# Reading a minibinder interface on a Crp/Fnr regulator

The target is a Crp/Fnr family transcriptional regulator from Methylobacterium, possibly a single domain of it. The binder is a helical miniprotein of 65 residues.

Target: MLNPFIQKLGRRFVLSGAEEKALTDASARVRDVPSRTALISEGDVPDHVHLIHRGFACRYKVLPGGGRSIVAFLIPGDFCDLNVSILGEMDHSIGTISSCDVVRICDLNVSILGEMDHSIGTISSCDVVRIPRSVMNDLSGKHPGLNRALQWAGLVDEAILREWLVCMGRRSA

Starting binder: MSIRELMRKVREARDAGDDEAFLRYFFQLFDKYAALRYAGDPDDEDEVRRLESFLMPELERWLNQ

Modelled complex:
């Protein structure tokens, strides 16, 4: 079994044999993607989650003027799109003035929109595992250990994006 | 080759305008970064951040030229 996400978890989370098999079975569809290819574009609503199995990719935004700003690197074991609206969520939490407005916005959850707020591009050629989002939701609902592992992966992704926002310069709240 | 030596080679290839050498050393350095990040050892967190701070601007410049 060569699933790099499961290997990445091996010291942090104990998955049952059933959980490992379920994810491995769901990870059977692999797409070979050339280097320097836009894999997912800002504004997309992906119907699959994408896992980097081999190769290197990055999260980026296209700035005014056309330049690309690298947000984060993606390596084997990283999902590209577990949380599609991470940047949007941070903007709402930081930029909203009223505490009542912030609570209502957070309760409505920007992720309901389902759109990527940044792009994913390959750096090297990649093998990319594609799992239908409905399948991932079903697996996480049936398997508490896998659910916790995916929540952890999503929090790591958010922490990296939070660092990028700080580096891009401080924005007025 | 060590991380320090690879960082030097990346900078030298960049300054020389040698795109093939730049990408070769960039990916060798990236492989080391990816291995540290994948292992997730807390003792390596500062090194991982330092490598990201080096690699991201180098890749951005390469992509935006």
């Amino acid at each position: 079994m060569l699933n790099p996400f499961i290997q990445k978890l091996g010291r942090r989370f104990v998955l049952s044999g059933a959980e490992e098999k379920a994810l491995t079975d769901a990870s059977a569809r692999v797409r070979d993607v050339p280097s320097r290819t836009a894999l997912i574009s800002e504004g997309d609503v992906p119907d699959h989650v994408h896992l980097i199995h081999r190769g290197f990719a990055c999260r980026y935004k296209v700035l005014p003027g056309g330049g690309r700003s690298i947000v984060a690197f993606l390596i084997p074991g990283d999902f590209c799109d577990l949380n599609v609206s991470i940047l949007g969520e941070m903007d709402h939490s930081i930029g909203t003035i009223s505490s009542c407005d912030v609570v209502r916005i957070c309760d409505l959850n920007v992720s309901i929109l389902g759109e990527m707020d940044h792009s994913i591009g390959t750096i090297s050629s990649c093998d990319v595992v594609r799992i239908p989002r409905s399948v991932m939701n079903d697996l996480s609902g049936k398997h508490p250990g896998l659910n916790r592992a995916l929540q952890w992966a999503g929090l790591v992704d958010e922490a990296i994006l939070r660092e990028w926002l700080v580096c891009m310069g401080r924005r007025s709240a | 080759m060590s991380i320090r030596e690879l960082m030097r080679k990346v900078r030298e290839a960049r300054d020389a305008g040698d795109d093939e050498a730049f990408l070769r050393y960039f990916f060798q350095l990236f492989d080391k970064y990816a291995a540290l990040r994948y292992a997730g050892d807390p003792d390596d967190e500062d090194e991982v951040r330092r490598l990201e701070s080096f690699l991201m601007p180098e890749l951005e410049r390469w992509l935006n030229q």

All complexes here are models, and the binding outcomes are predicted from them, not measured.

The site includes a hydrophobic surface formed by target I70, F73, F56, I75 and I123. Around it lie charged target residues such as K8, R36, R68, D78 and E163. The binder approaches with its helices 2 and 3. Each variant is built on the working design, the best so far, and compared with it. Edits always refer to binder residues.

## Helix 2 and the polar margins

The first variant is Y38H/N64I. Binder Y38 lies against target Q7 and K8, hydrogen bonding to Q7 and the backbones of P4 and K8. N64, on helix 3, touches G67 and bonds to the R68 backbone. Predicted affinity is much lower. H38 turns to I75 and the P76 backbone, while I64 finds no steady partner. Losing polar anchors at both margins probably hurts, though their shares cannot be separated.

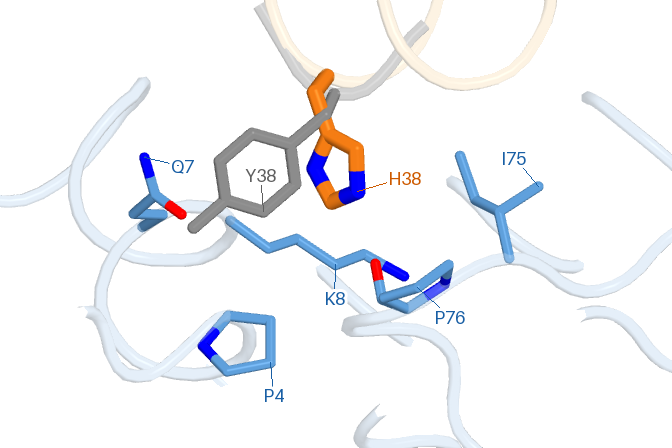
Y38H near target P4, Q7, K8, I75 and P76, with the old side chain gray, the new one orange and target residues blue. Throughout, dashed lines are the polar contacts of just the one model drawn; the description keeps to bonds found in a majority of the models.

In F27L/R37H, the original F27 covers target F56, I123 and S124. R37 rests on I75, bonds to the F73 backbone and forms a salt bridge with D78. The pair gives much lower predicted affinity. The model cannot place this binder reliably, so there are no new contacts to interpret. Histidine, shorter and mostly neutral, would be a poor partner for D78, but either edit could be responsible.

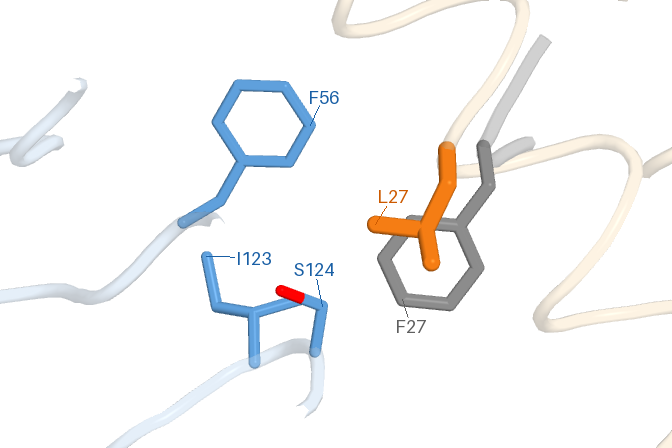
F27L beside target F56, I123 and S124.

F30M replaces a ring that meets target F56, F73 and I123. Predicted affinity is higher, and this becomes the working design. M30 keeps F56 and F73 but leaves I123. Binder Y33 gains I75 and Y38 bonds to the P76 backbone, although R37 comes near the like charge of K8. Flexible methionine may let the helix settle more comfortably against the target's rings.

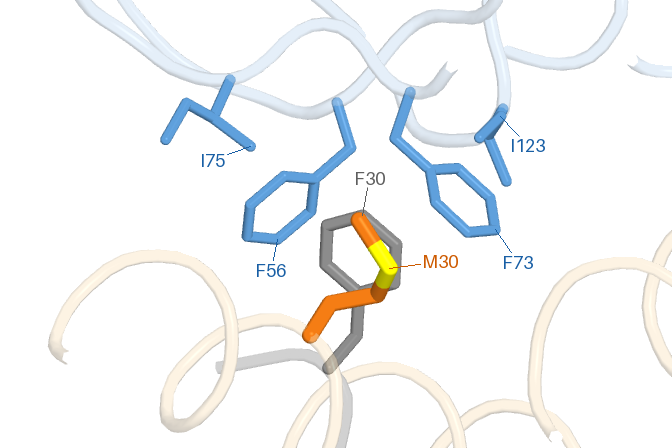
F30M among target F56, F73, I75 and I123.

## Helix 3 against target F73

Binder L55 leans on target F73, and L55I substitutes its isomer. The result is lower predicted affinity. I55 still reaches F73, but neighboring M56 loses V71 and A72 while L63 gains contacts with R36 and I70. Isoleucine branches closer to the backbone, which may make it an awkward fit in this helix.

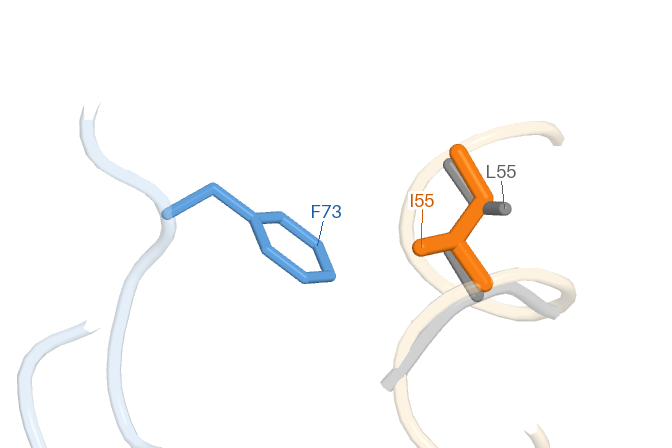
L55I next to target F73.

L55Y puts an aromatic ring in place of that same leucine beside F73. Here predicted affinity is far lower. Y55 touches F73, and binder W62 and L63 gain contacts, but M30 loses F73 and Y38 loses its bond to P76. The larger ring probably crowds the space between the helices. Both substitutions suggest that shape matters here, beyond simply reaching F73.

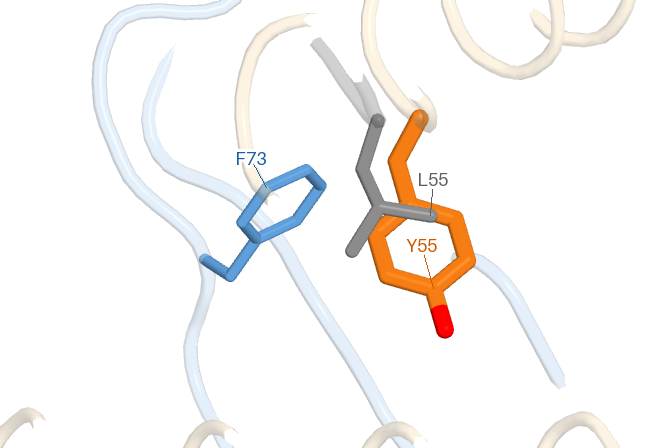
L55Y next to target F73.

## The edge near target E163 and W164

S53W enlarges a serine that only grazes target W164. Predicted affinity is about the same, and the edit is not kept. W53 lies against C167, so an added hydrophobic contact need not bring a gain, perhaps because this one is peripheral.

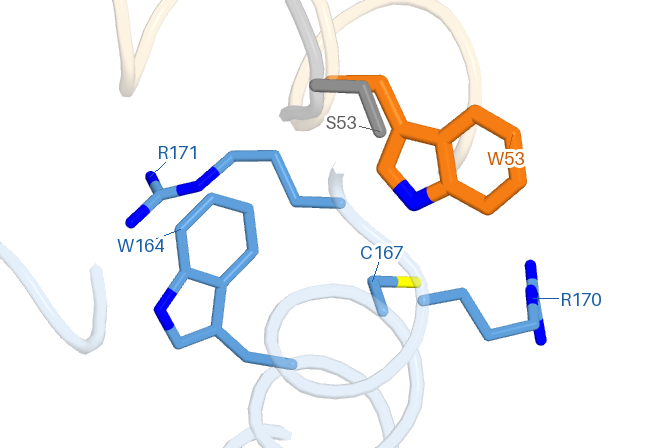
S53W near target W164, C167, R170 and R171.

R49K changes an arginine that lies along target E163 and forms a salt bridge with it. There is no clear change in predicted affinity, so R49 stays. K49 preserves the bridge, although binder R37 loses its bond to F73 and M56 loses I70 and W164. Either positive side chain appears adequate for this acidic partner.

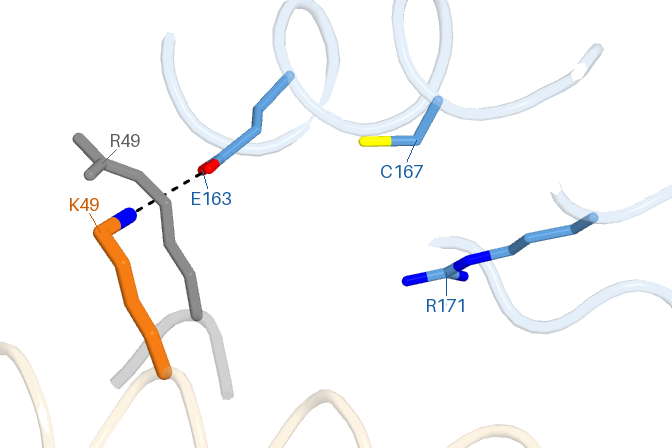
R49K near target E163, C167 and R171.

## Across the hydrophobic face

F27S/L63F shrinks one side chain and enlarges another. Binder F27 spans target F56, I123 and S124, whereas L63 only brushes R36, R68 and I70. Predicted affinity comes out higher, and both edits join the working design. S27 retains F56 alone, and F63 fits against R36, C58, R68 and I70. Binder L23 and F26 now reach I123, and D19 forms a salt bridge with R36, though M56 loses V71 and A72. Plausibly the serine makes room while the new ring fills a hollow, but neither edit is tested alone.

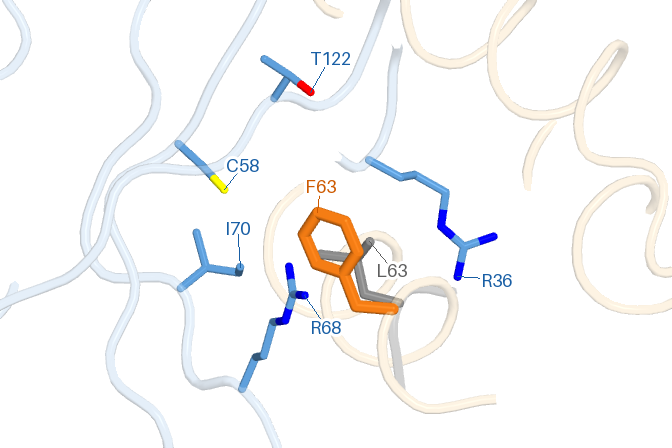
L63F among target R36, C58, R68, I70 and T122.

Next comes M30I/E60D. Binder M30 touches target F56 and F73, while E60 lies along S69 and I70 and bonds to the I70 backbone. This variant has much lower predicted affinity. The binder shifts: I30 meets F56 and I75, and D60 moves to M168 and a salt bridge with R171. Binder F26 loses F73 and I123. The new bridge apparently cannot make up for the displaced core, whichever edit causes the move.

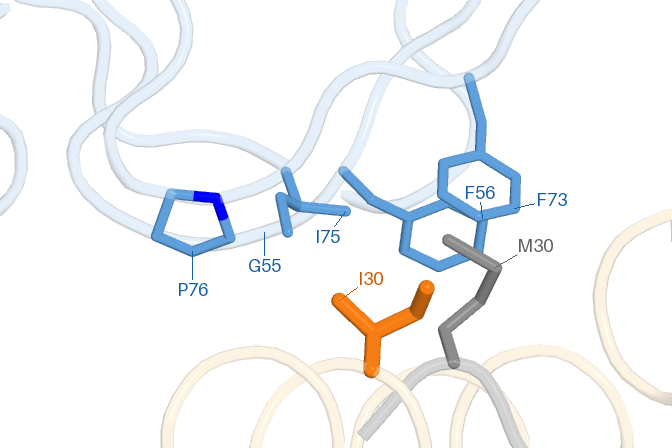
M30I near target G55, F56, F73, I75 and P76.

S27W/R37L alters a serine touching target F56 and the arginine that engages F73, I75 and D78 close to K8. Predicted affinity is far lower. W27 spreads over F56, I123 and S124, but L37 hardly reaches I75 and cannot pair with D78. Despite some gains along helix 3, the D19–R36 bridge and L23–I123 contact disappear. Lost charge pairing and renewed bulk at 27 are both plausible causes.

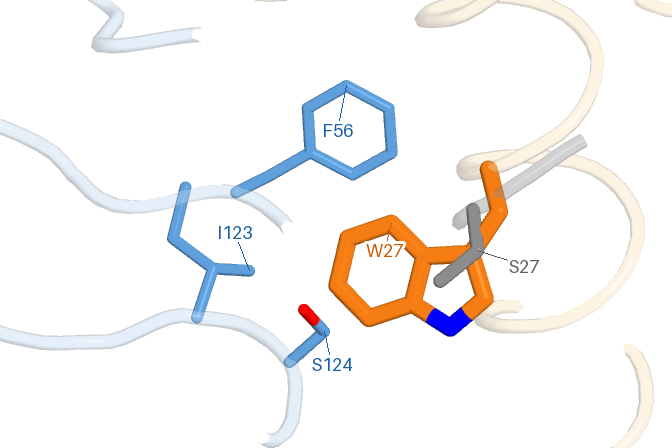
S27W beside target F56, I123 and S124.

In E52S/L59T, binder E52 has no lasting target contact, while L59 sits among C58, I70, F73 and I123. Predicted affinity is higher, and the working design takes both edits. S52 grazes W164, and T59 keeps the leucine's partners except C58. Binder F26 gains F56, R37 gains I160 and Y38 makes a backbone hydrogen bond with R12, while N64 loses G67. Smaller side chains may allow closer seating, or removing an acid from the side facing E163 may help. The credit belongs to the pair.

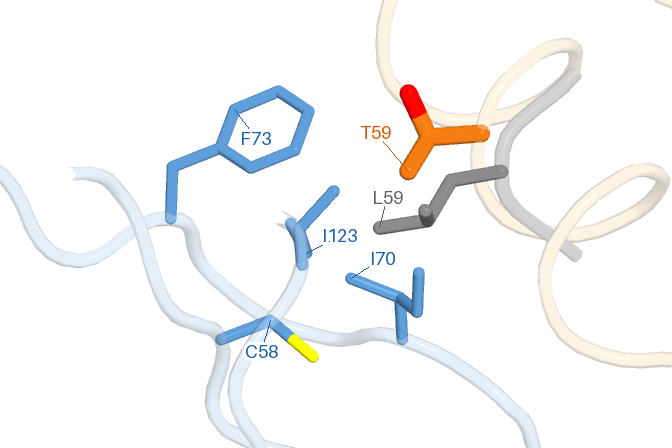
L59T among target C58, I70, F73 and I123.

D31E lengthens an aspartate that makes only glancing contact with target F56. Predicted affinity is essentially unchanged, and D31 remains. E31 lies more fully against F56, but an acid probably has little to gain from a hydrophobic ring.

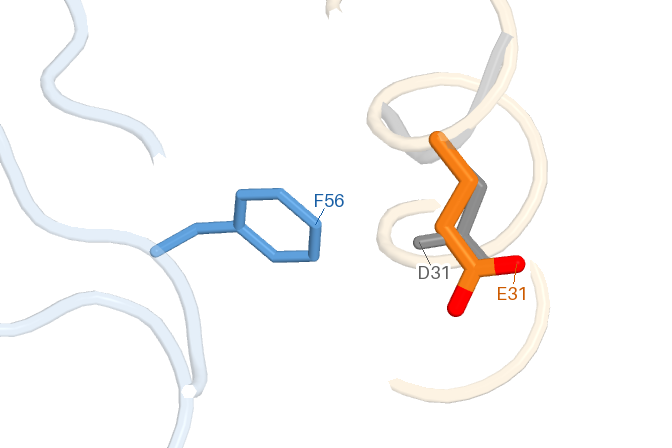
D31E beside target F56.

## Aromatic residues around target I123 and R36

F26M/F63L replaces two rings. Binder F26 contacts target F56, F73 and I123. F63 contacts R36, C58, Y60, R68 and I70, with a backbone hydrogen bond to R68. Much lower predicted affinity follows. M26 has no stable target contact, and L63 keeps R36, I70 and the backbone bond but gives up C58 and Y60. Binder L23, S27 and M56 also lose contacts. Both sites are probably underfilled, though their effects are mixed together.

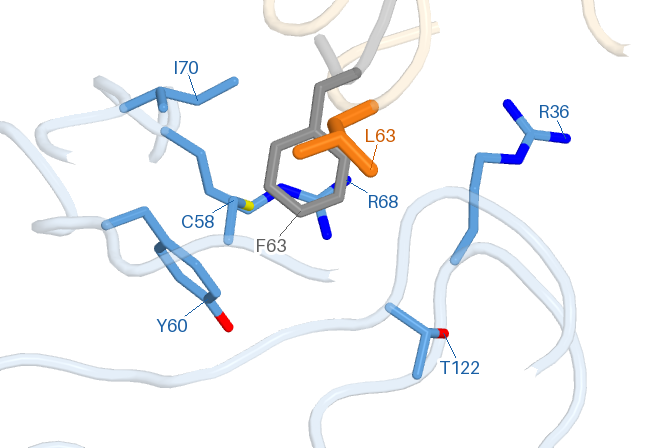
F63L among target R36, C58, Y60, R68, I70 and T122.

W62T edits a tryptophan that lies against target R36 and I123 and makes a backbone hydrogen bond with R36. Predicted affinity is much lower. T62 touches only R36, and the D19–R36, L23–I123 and F26–F56 contacts are lost. The broad indole seems to cover I123 while also supporting the placement of helix 2.

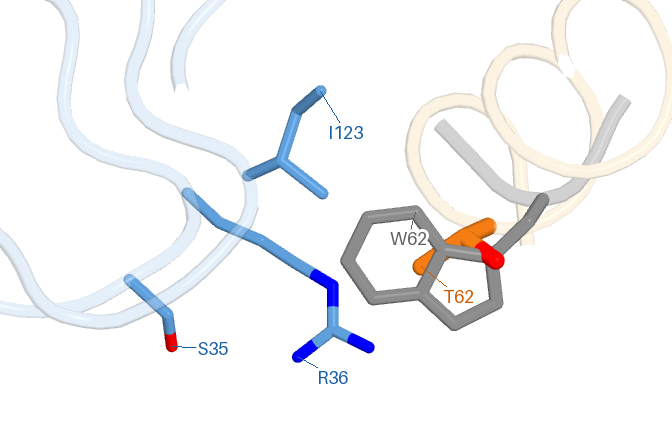
W62T near target S35, R36 and I123.

F26Y adds a hydroxyl to the ring that meets target F56, F73 and I123. With this edit, predicted affinity is far lower. Y26 retains only I123. Binder W62 and F63 find new contacts, but D19, L23 and S27 lose theirs. The hydroxyl probably cannot be accommodated among the target's hydrophobic rings.

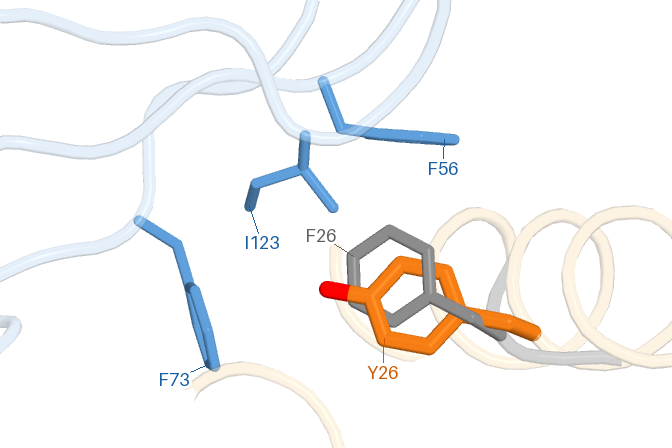
F26Y among target F56, F73 and I123.

F26L/Q65L changes that same phenylalanine, together with a loop glutamine that skims target R36. Predicted affinity is lower. L65 still only skims R36, while L26 loses both aromatic partners and scarcely reaches I123. The D19 and L23 contacts go again, despite gains at R37, W62 and F63. Position 26 is the likelier cause, since neither methionine, tyrosine nor leucine reproduces phenylalanine's contacts.

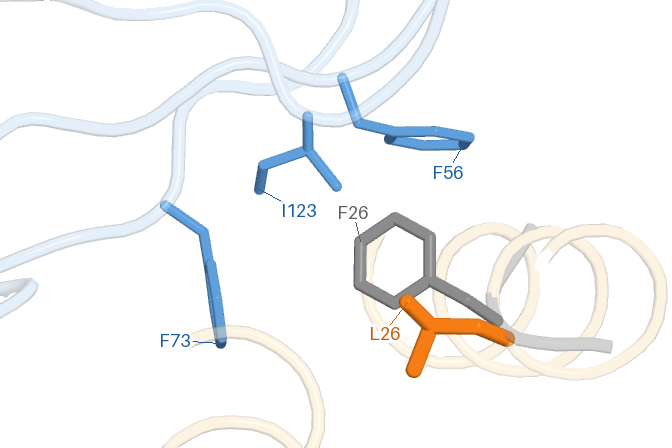
F26L among target F56, F73 and I123.

## What the target asks of a binder

The best design overall carries F27S/F30M/E52S/L59T/L63F. Its predicted affinity is much higher than that of the starting binder, and its interface is modeled with confidence.

Final binder: MSIRELMRKVREARDAGDDEAFLRYFSQLMDKYAALRYAGDPDDEDEVRRLSSFLMPETERWFNQ

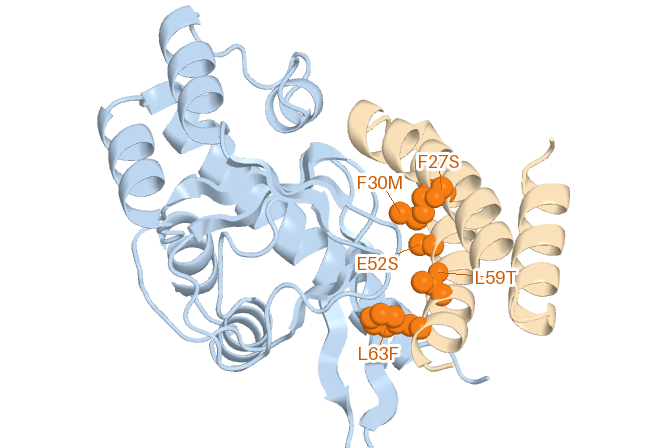
The whole final complex, with the target pale blue, the binder pale orange and side chains that differ from the start as orange spheres.

The predictions favor closely fitted hydrophobic side chains over target F56, I70, F73 and I123. Single edits support phenylalanine at binder position 26, methionine at 30, leucine at 55 and tryptophan at 62, and M56 adds broad contact with the target strand. Paired edits support a ring at 63, toward target C58 and Y60, along with small residues at 27, 52 and 59.

Around this core, the favored design keeps charge pairs from binder D19 to target R36, R37 to D78 and R49 to E163, where lysine also serves. Binder Y38, E60 and N64 hydrogen bond to target backbone. The evidence for 37, 38, 60 and 64 comes only from paired edits, and D19 is never varied.

The predictions argue against a hydroxyl or a nonaromatic residue at 26, early branching or an aromatic ring at 55, a small residue at 62, and giving up the polar anchors. The larger side chains tried at 31 and 53 add contact but no predicted affinity.